The target is the protein component of ribonuclease P, the enzyme that trims precursor transfer RNAs, from Candidatus Hepatoplasma crinochetorum. The binding site spans several strands and their flanking helices, mixing nonpolar side chains with many lysines. All structures and outcomes here come from computation, so they are plausible predictions that no measurement has confirmed.

Target sequence: MKKIYSLKNKQLFQKVLSEGKKWYSEYFSIFYLPNDETKIGISIPKKHGDAVFRNKQKRQIKNIIGNFQNLNLIKKNFIIIVKKPFYDLSFEKKEQIIINLLNKFI

The starting design, a 68-residue minibinder: SLEEIEARIVRLVRIAVERGQLAYPYFDDQGNADDDAGNAYEGVPVTEEDSILYDEIERLFDIMAAAQ

Each candidate carries a single edit to the binder and is compared with the parent sequence, the best design up to that point.

Problem: Binder Phe61, in the third helix, rests against target Tyr24, Ser29, Phe31 and Ile81. What does Phe61 to Glu do?

Solution: Predicted affinity decreases. Glutamate keeps touching target Tyr24 and hydrogen-bonds to Ser29, but loses Phe31 and Ile81, and the binder shifts position. A charged group is probably a poor substitute for a ring on this largely nonpolar patch.

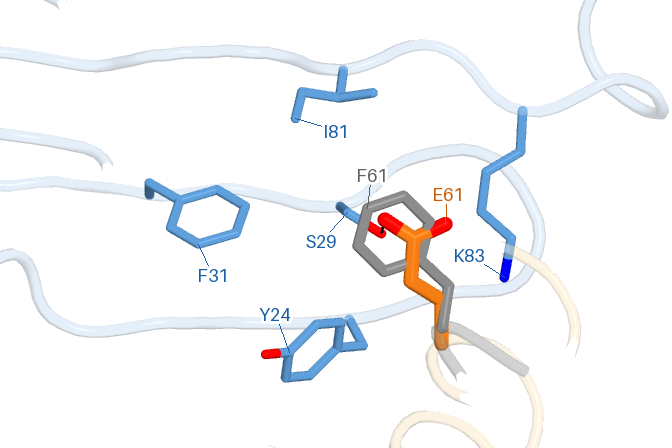
Phe61 to Glu, with the old side chain in gray, the new one in orange, and target residues including Tyr24, Ser29, Phe31 and Ile81 in blue. In every panel, a dashed line is a polar contact in that particular model; the text counts only contacts that most of the models share.

Problem: Ala23, in the binder's first strand, hydrogen-bonds through its backbone to target Ser43. How does Ala23 to Val fare?

Solution: The score hardly moves. Valine keeps the bond and finds no new partner, as might be expected for a contact made by the backbone.

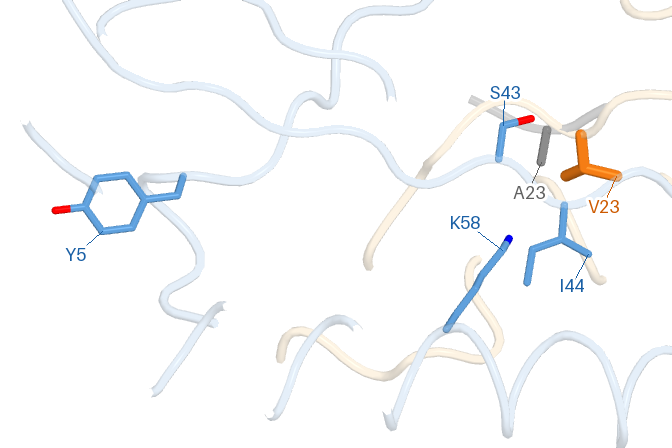
Ala23 to Val, with target Ser43, Ile44 and Lys58.

Problem: Binder Tyr26, on the same strand, has no consistent contact with the target. What follows from Tyr26 to Trp?

Solution: Predicted affinity stays about the same. Tryptophan hydrogen-bonds to the backbone of target Asn9 and reaches Leu12, Phe13 and the strand from Lys39 to Gly41, among others. These contacts do not explain the flat result, a reminder that touching more of the target need not help.

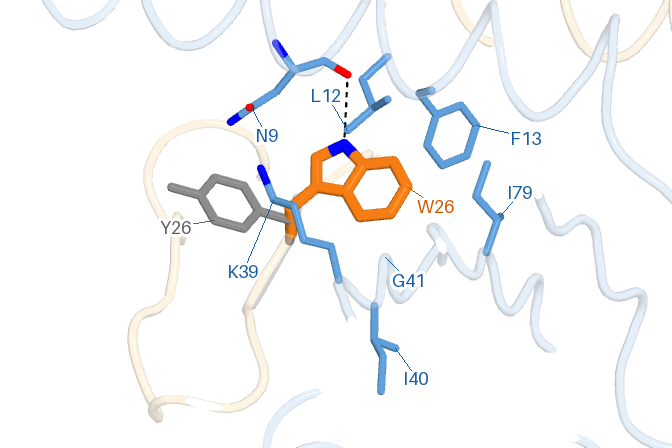
Tyr26 to Trp, with target Asn9, Leu12, Phe13 and Lys39 to Gly41.

Problem: The backbone of binder Val44, in a loop, hydrogen-bonds to target Lys46. Does Val44 to Ile matter?

Solution: The candidate is level with the parent sequence. The bond survives, and the extra carbon appears to have nothing to engage.

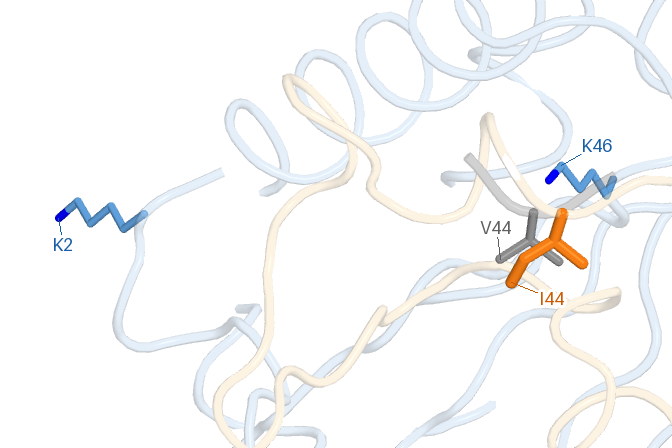
Val44 to Ile, with target Lys2 and Lys46.

Problem: Asp29, in a binder loop, makes no lasting target contact. What is the effect of Asp29 to Ala?

Solution: There is little change by the score. Alanine forms a backbone hydrogen bond with target Thr38 and touches Asn72, apparently too little to register.

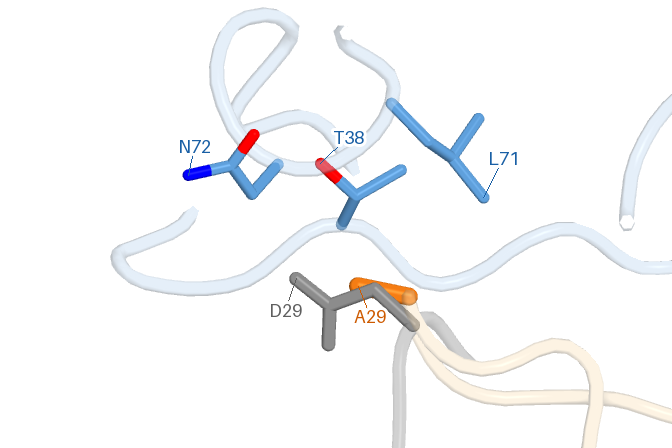
Asp29 to Ala, with target Thr38, Leu71 and Asn72.

Problem: Pro25, within the binder's first strand, only grazes target Ile42 and Lys58. How does Pro25 to Ile compare?

Solution: This candidate is superior by the score and becomes the parent sequence. Isoleucine forms a backbone hydrogen bond with target Ile42 and packs against Lys58, Ile61 and Lys62. Nearby, binder Ala23 gains a backbone bond with target Ile44. Proline lacks the amide hydrogen used in strand pairing, so replacing it probably lets the two strands join more fully while adding nonpolar contact.

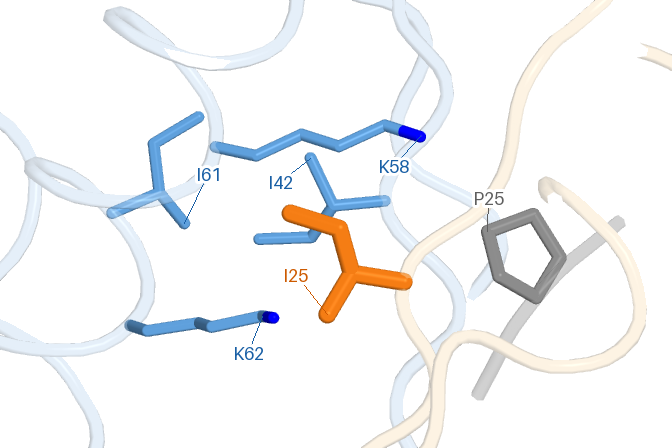
Pro25 to Ile, with target Ile42, Lys58, Ile61 and Lys62.

Problem: Binder Ala23 now bonds through its backbone to both Ser43 and Ile44 of the target. What happens with Ala23 to Glu?

Solution: Predicted affinity is essentially unchanged. Glutamate keeps both bonds and adds salt bridges to target Arg54 and Lys58. Exposed charge pairs may barely repay the cost of shedding water, and as with valine, the backbone seems to be what counts.

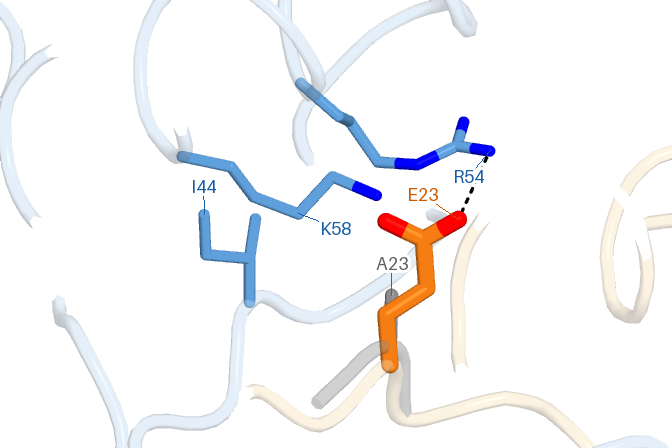
Ala23 to Glu, with target Ile44, Arg54 and Lys58.

Problem: Binder Gln21, just before the first strand, shares a backbone hydrogen bond with target Lys46. What comes of Gln21 to Glu?

Solution: The candidate is inferior by the score. That bond remains, but binder Glu42 loses its own bond to target Lys46, and binder Val13 leaves target Phe13. The added charge may unsettle the acidic binder loop around that lysine, though the contacts leave the cause uncertain.

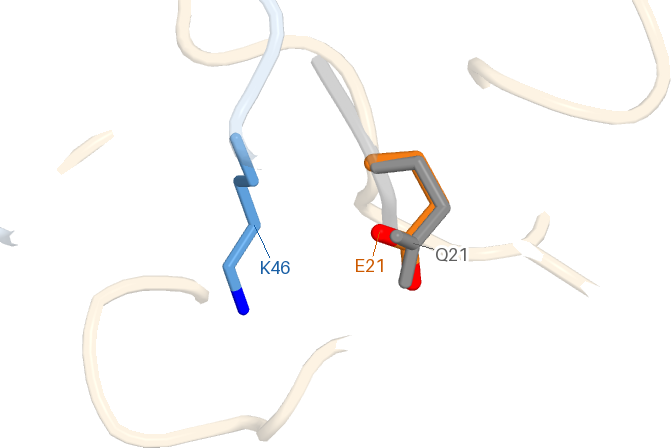
Gln21 to Glu, with target Lys46.

Problem: Met64, in the binder's third helix, lies against target Tyr24. What does Met64 to Tyr bring?

Solution: Predicted affinity decreases sharply. The new ring still touches target Tyr24, but that residue loses its hydrogen bond with binder Glu6 and its packing with binder Ile9. A rigid, bulky ring likely crowds a space that flexible methionine shares with the first helix.

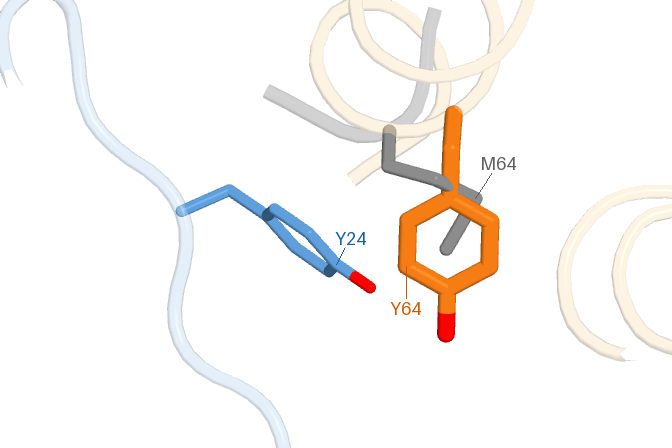
Met64 to Tyr, with target Tyr24.

Problem: Binder Glu42, in a loop, makes a backbone hydrogen bond to target Lys46. How does Glu42 to Asp turn out?

Solution: The score is much as before. Aspartate holds the bond and forms a salt bridge with target Arg54, as glutamate did in the starting design, so either acid seems to serve.

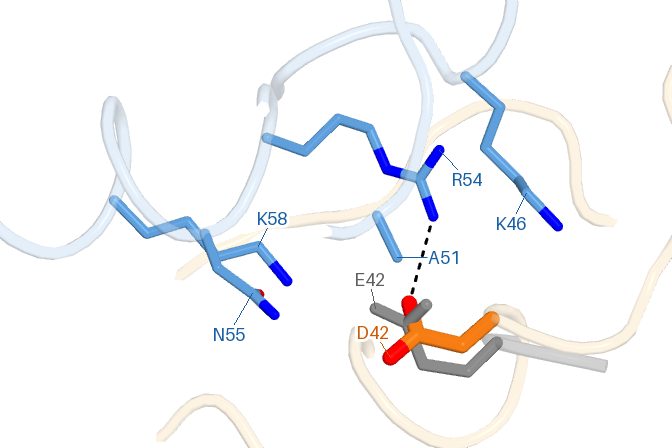
Glu42 to Asp, with target Lys46 and Arg54.

Problem: In the current parent sequence, Tyr26 packs against target Asn9 and Gly41. What is the result of Tyr26 to Ser?

Solution: Predicted affinity holds roughly steady, although serine only brushes target Tyr5 and Ile40. Since tryptophan also made little difference, this side chain probably contributes little.

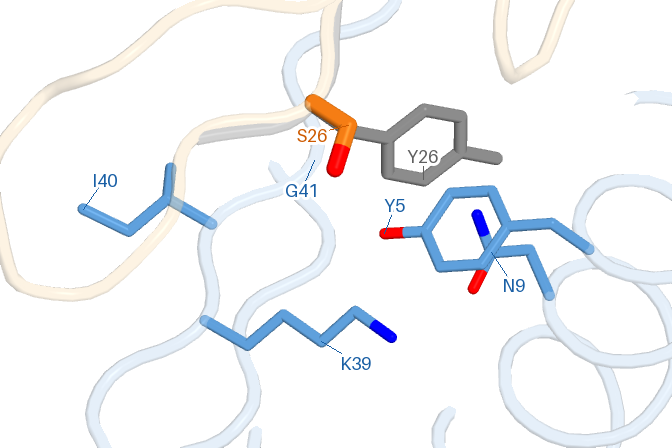
Tyr26 to Ser, with target Tyr5, Asn9, Ile40 and Gly41.

Problem: Asp55, in the binder's third helix, forms a salt bridge with target Lys47. Where does Asp55 to Thr leave the design?

Solution: It stands about even with the parent sequence. Threonine scarcely reaches the lysine, but binder Glu58 takes over the salt bridge, which may make up for the loss.

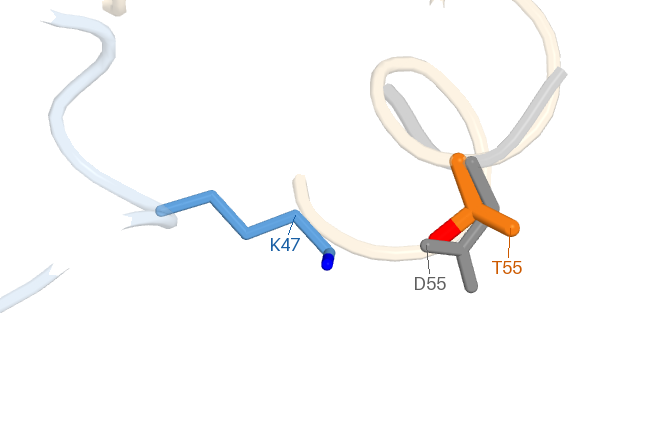
Asp55 to Thr, with target Lys47.

Problem: Binder Asp29 now packs on target Thr38 and Asn72, bonds to both backbones, and sits near the like charge of target Glu37. How does Asp29 to Tyr perform?

Solution: By the score, it is inferior. Tyrosine removes the charge repulsion and touches all three residues, but the backbone bond to target Asn72 disappears, and binder Phe27 loses contact with target Ile61. Alanine was tolerated in the earlier parent sequence, so bulk at the strand's end is a likelier cause than loss of the acid.

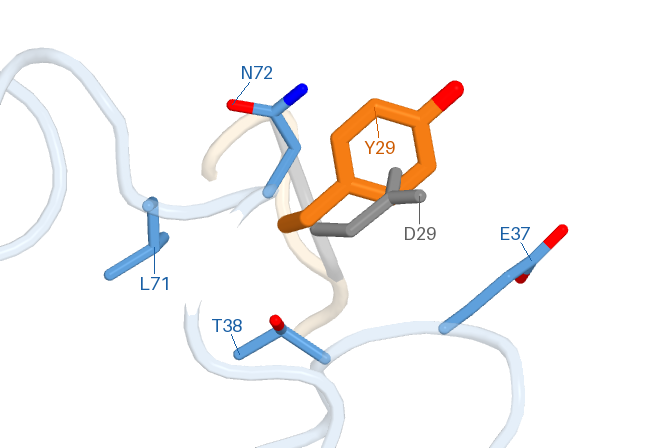
Asp29 to Tyr, with target Glu37, Thr38 and Asn72.

Problem: Glu58, in the binder's third helix, hydrogen-bonds to target His48. What does Glu58 to Asp change?

Solution: Very little, by the score. The shorter acid still reaches the histidine, which suggests some latitude in length.

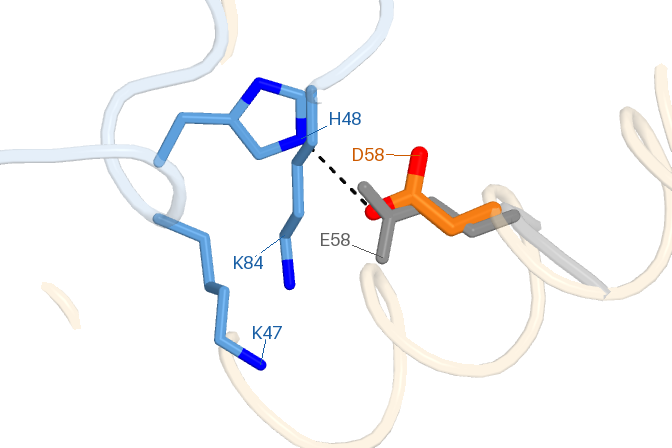
Glu58 to Asp, with target Lys47, His48 and Lys84.

Problem: Leu22, at the start of the binder's first strand, leans on target Pro45. What follows from Leu22 to Phe?

Solution: Predicted affinity increases, and this edit joins Ile25 in the parent sequence. The ring spans target Ser43, Pro45 and Ile81. It probably fills this surface better than leucine, enough to outweigh a lost hydrogen bond between binder Ala23 and target Ser43.

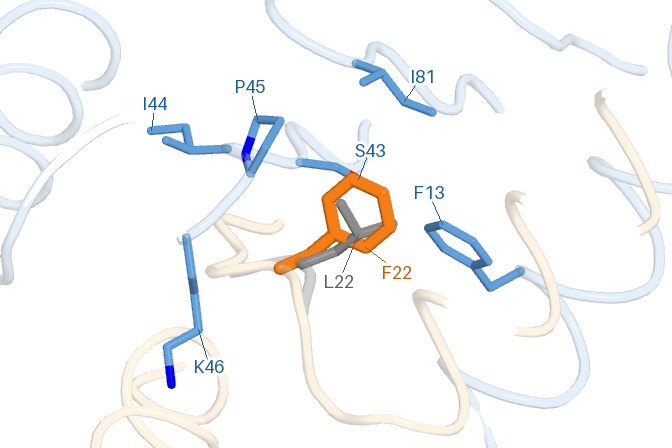
Leu22 to Phe, with target Ser43, Pro45 and Ile81.

Problem: The binder's own Tyr24, in the first strand, packs against target Phe13 and Ser43. How does Tyr24 to Thr fare?

Solution: The score shows no real difference. Threonine lies along target Gly41 to Ser43 and hydrogen-bonds to the serine. Binder Phe22 picks up the contact with target Phe13, perhaps compensating for the missing ring.

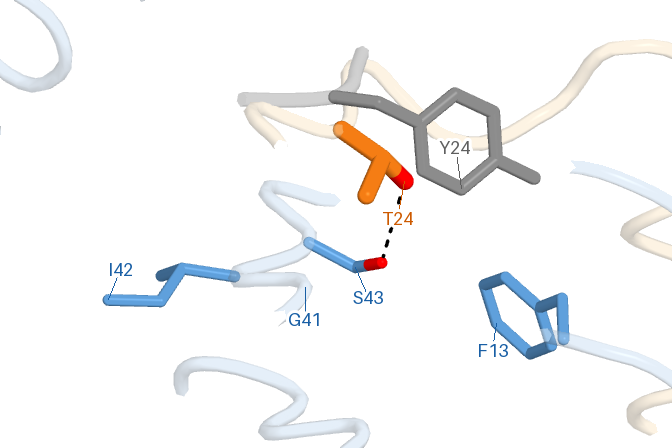
Tyr24 to Thr, with target Phe13, Gly41, Ile42 and Ser43.

Problem: Binder Asp36, in a loop, has no stable target partner in the parent sequence. What is the effect of Asp36 to Ser?

Solution: Predicted affinity is about the same. Serine finds no partner either, so the position appears to be peripheral.

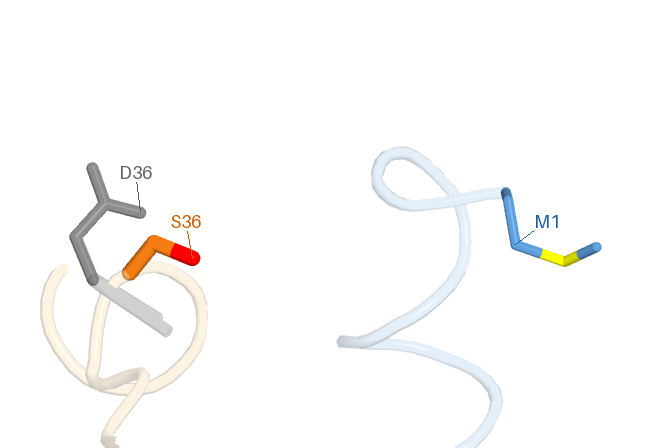
Asp36 to Ser, with target Met1.

The best design carries Pro25 to Ile and Leu22 to Phe. It is superior to the starting design by the score, and its interface is predicted with confidence.

Final sequence: SLEEIEARIVRLVRIAVERGQFAYIYFDDQGNADDDAGNAYEGVPVTEEDSILYDEIERLFDIMAAAQ

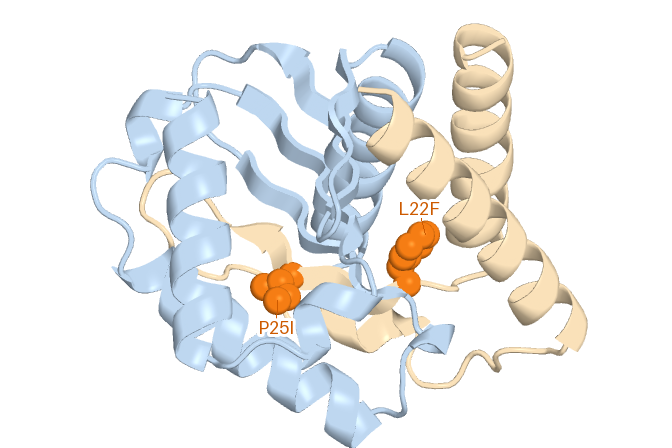
The whole final complex, with the target in pale blue, the binder in pale orange, and side chains that differ from the start as orange spheres.

The predictions favor a binder that pairs a strand with the target's Ile40 to Ile44 and supports it with well-fitted nonpolar side chains. Binder position 25 does better with isoleucine, which offers a backbone donor and packs toward target Ile61, than with proline. Position 22 prefers phenylalanine to leucine over target Pro45 and Ile81. Around target Tyr24, the model favors keeping binder Phe61 and the flexible Met64, along with the contacts from binder Glu6 and Ile9.

The edits to avoid, by these predictions, are an acid at binder position 61 or 21 and a bulky ring at 29 or, above all, 64. Binder positions 23 and 26 accept varied side chains, and 24, 36, 42, 44, 55 and 58 each tolerate the substitution tried. Despite the target's many lysines, extra salt bridges bring no clear predicted gain, and the improvements appear to come from backbone pairing and snug packing.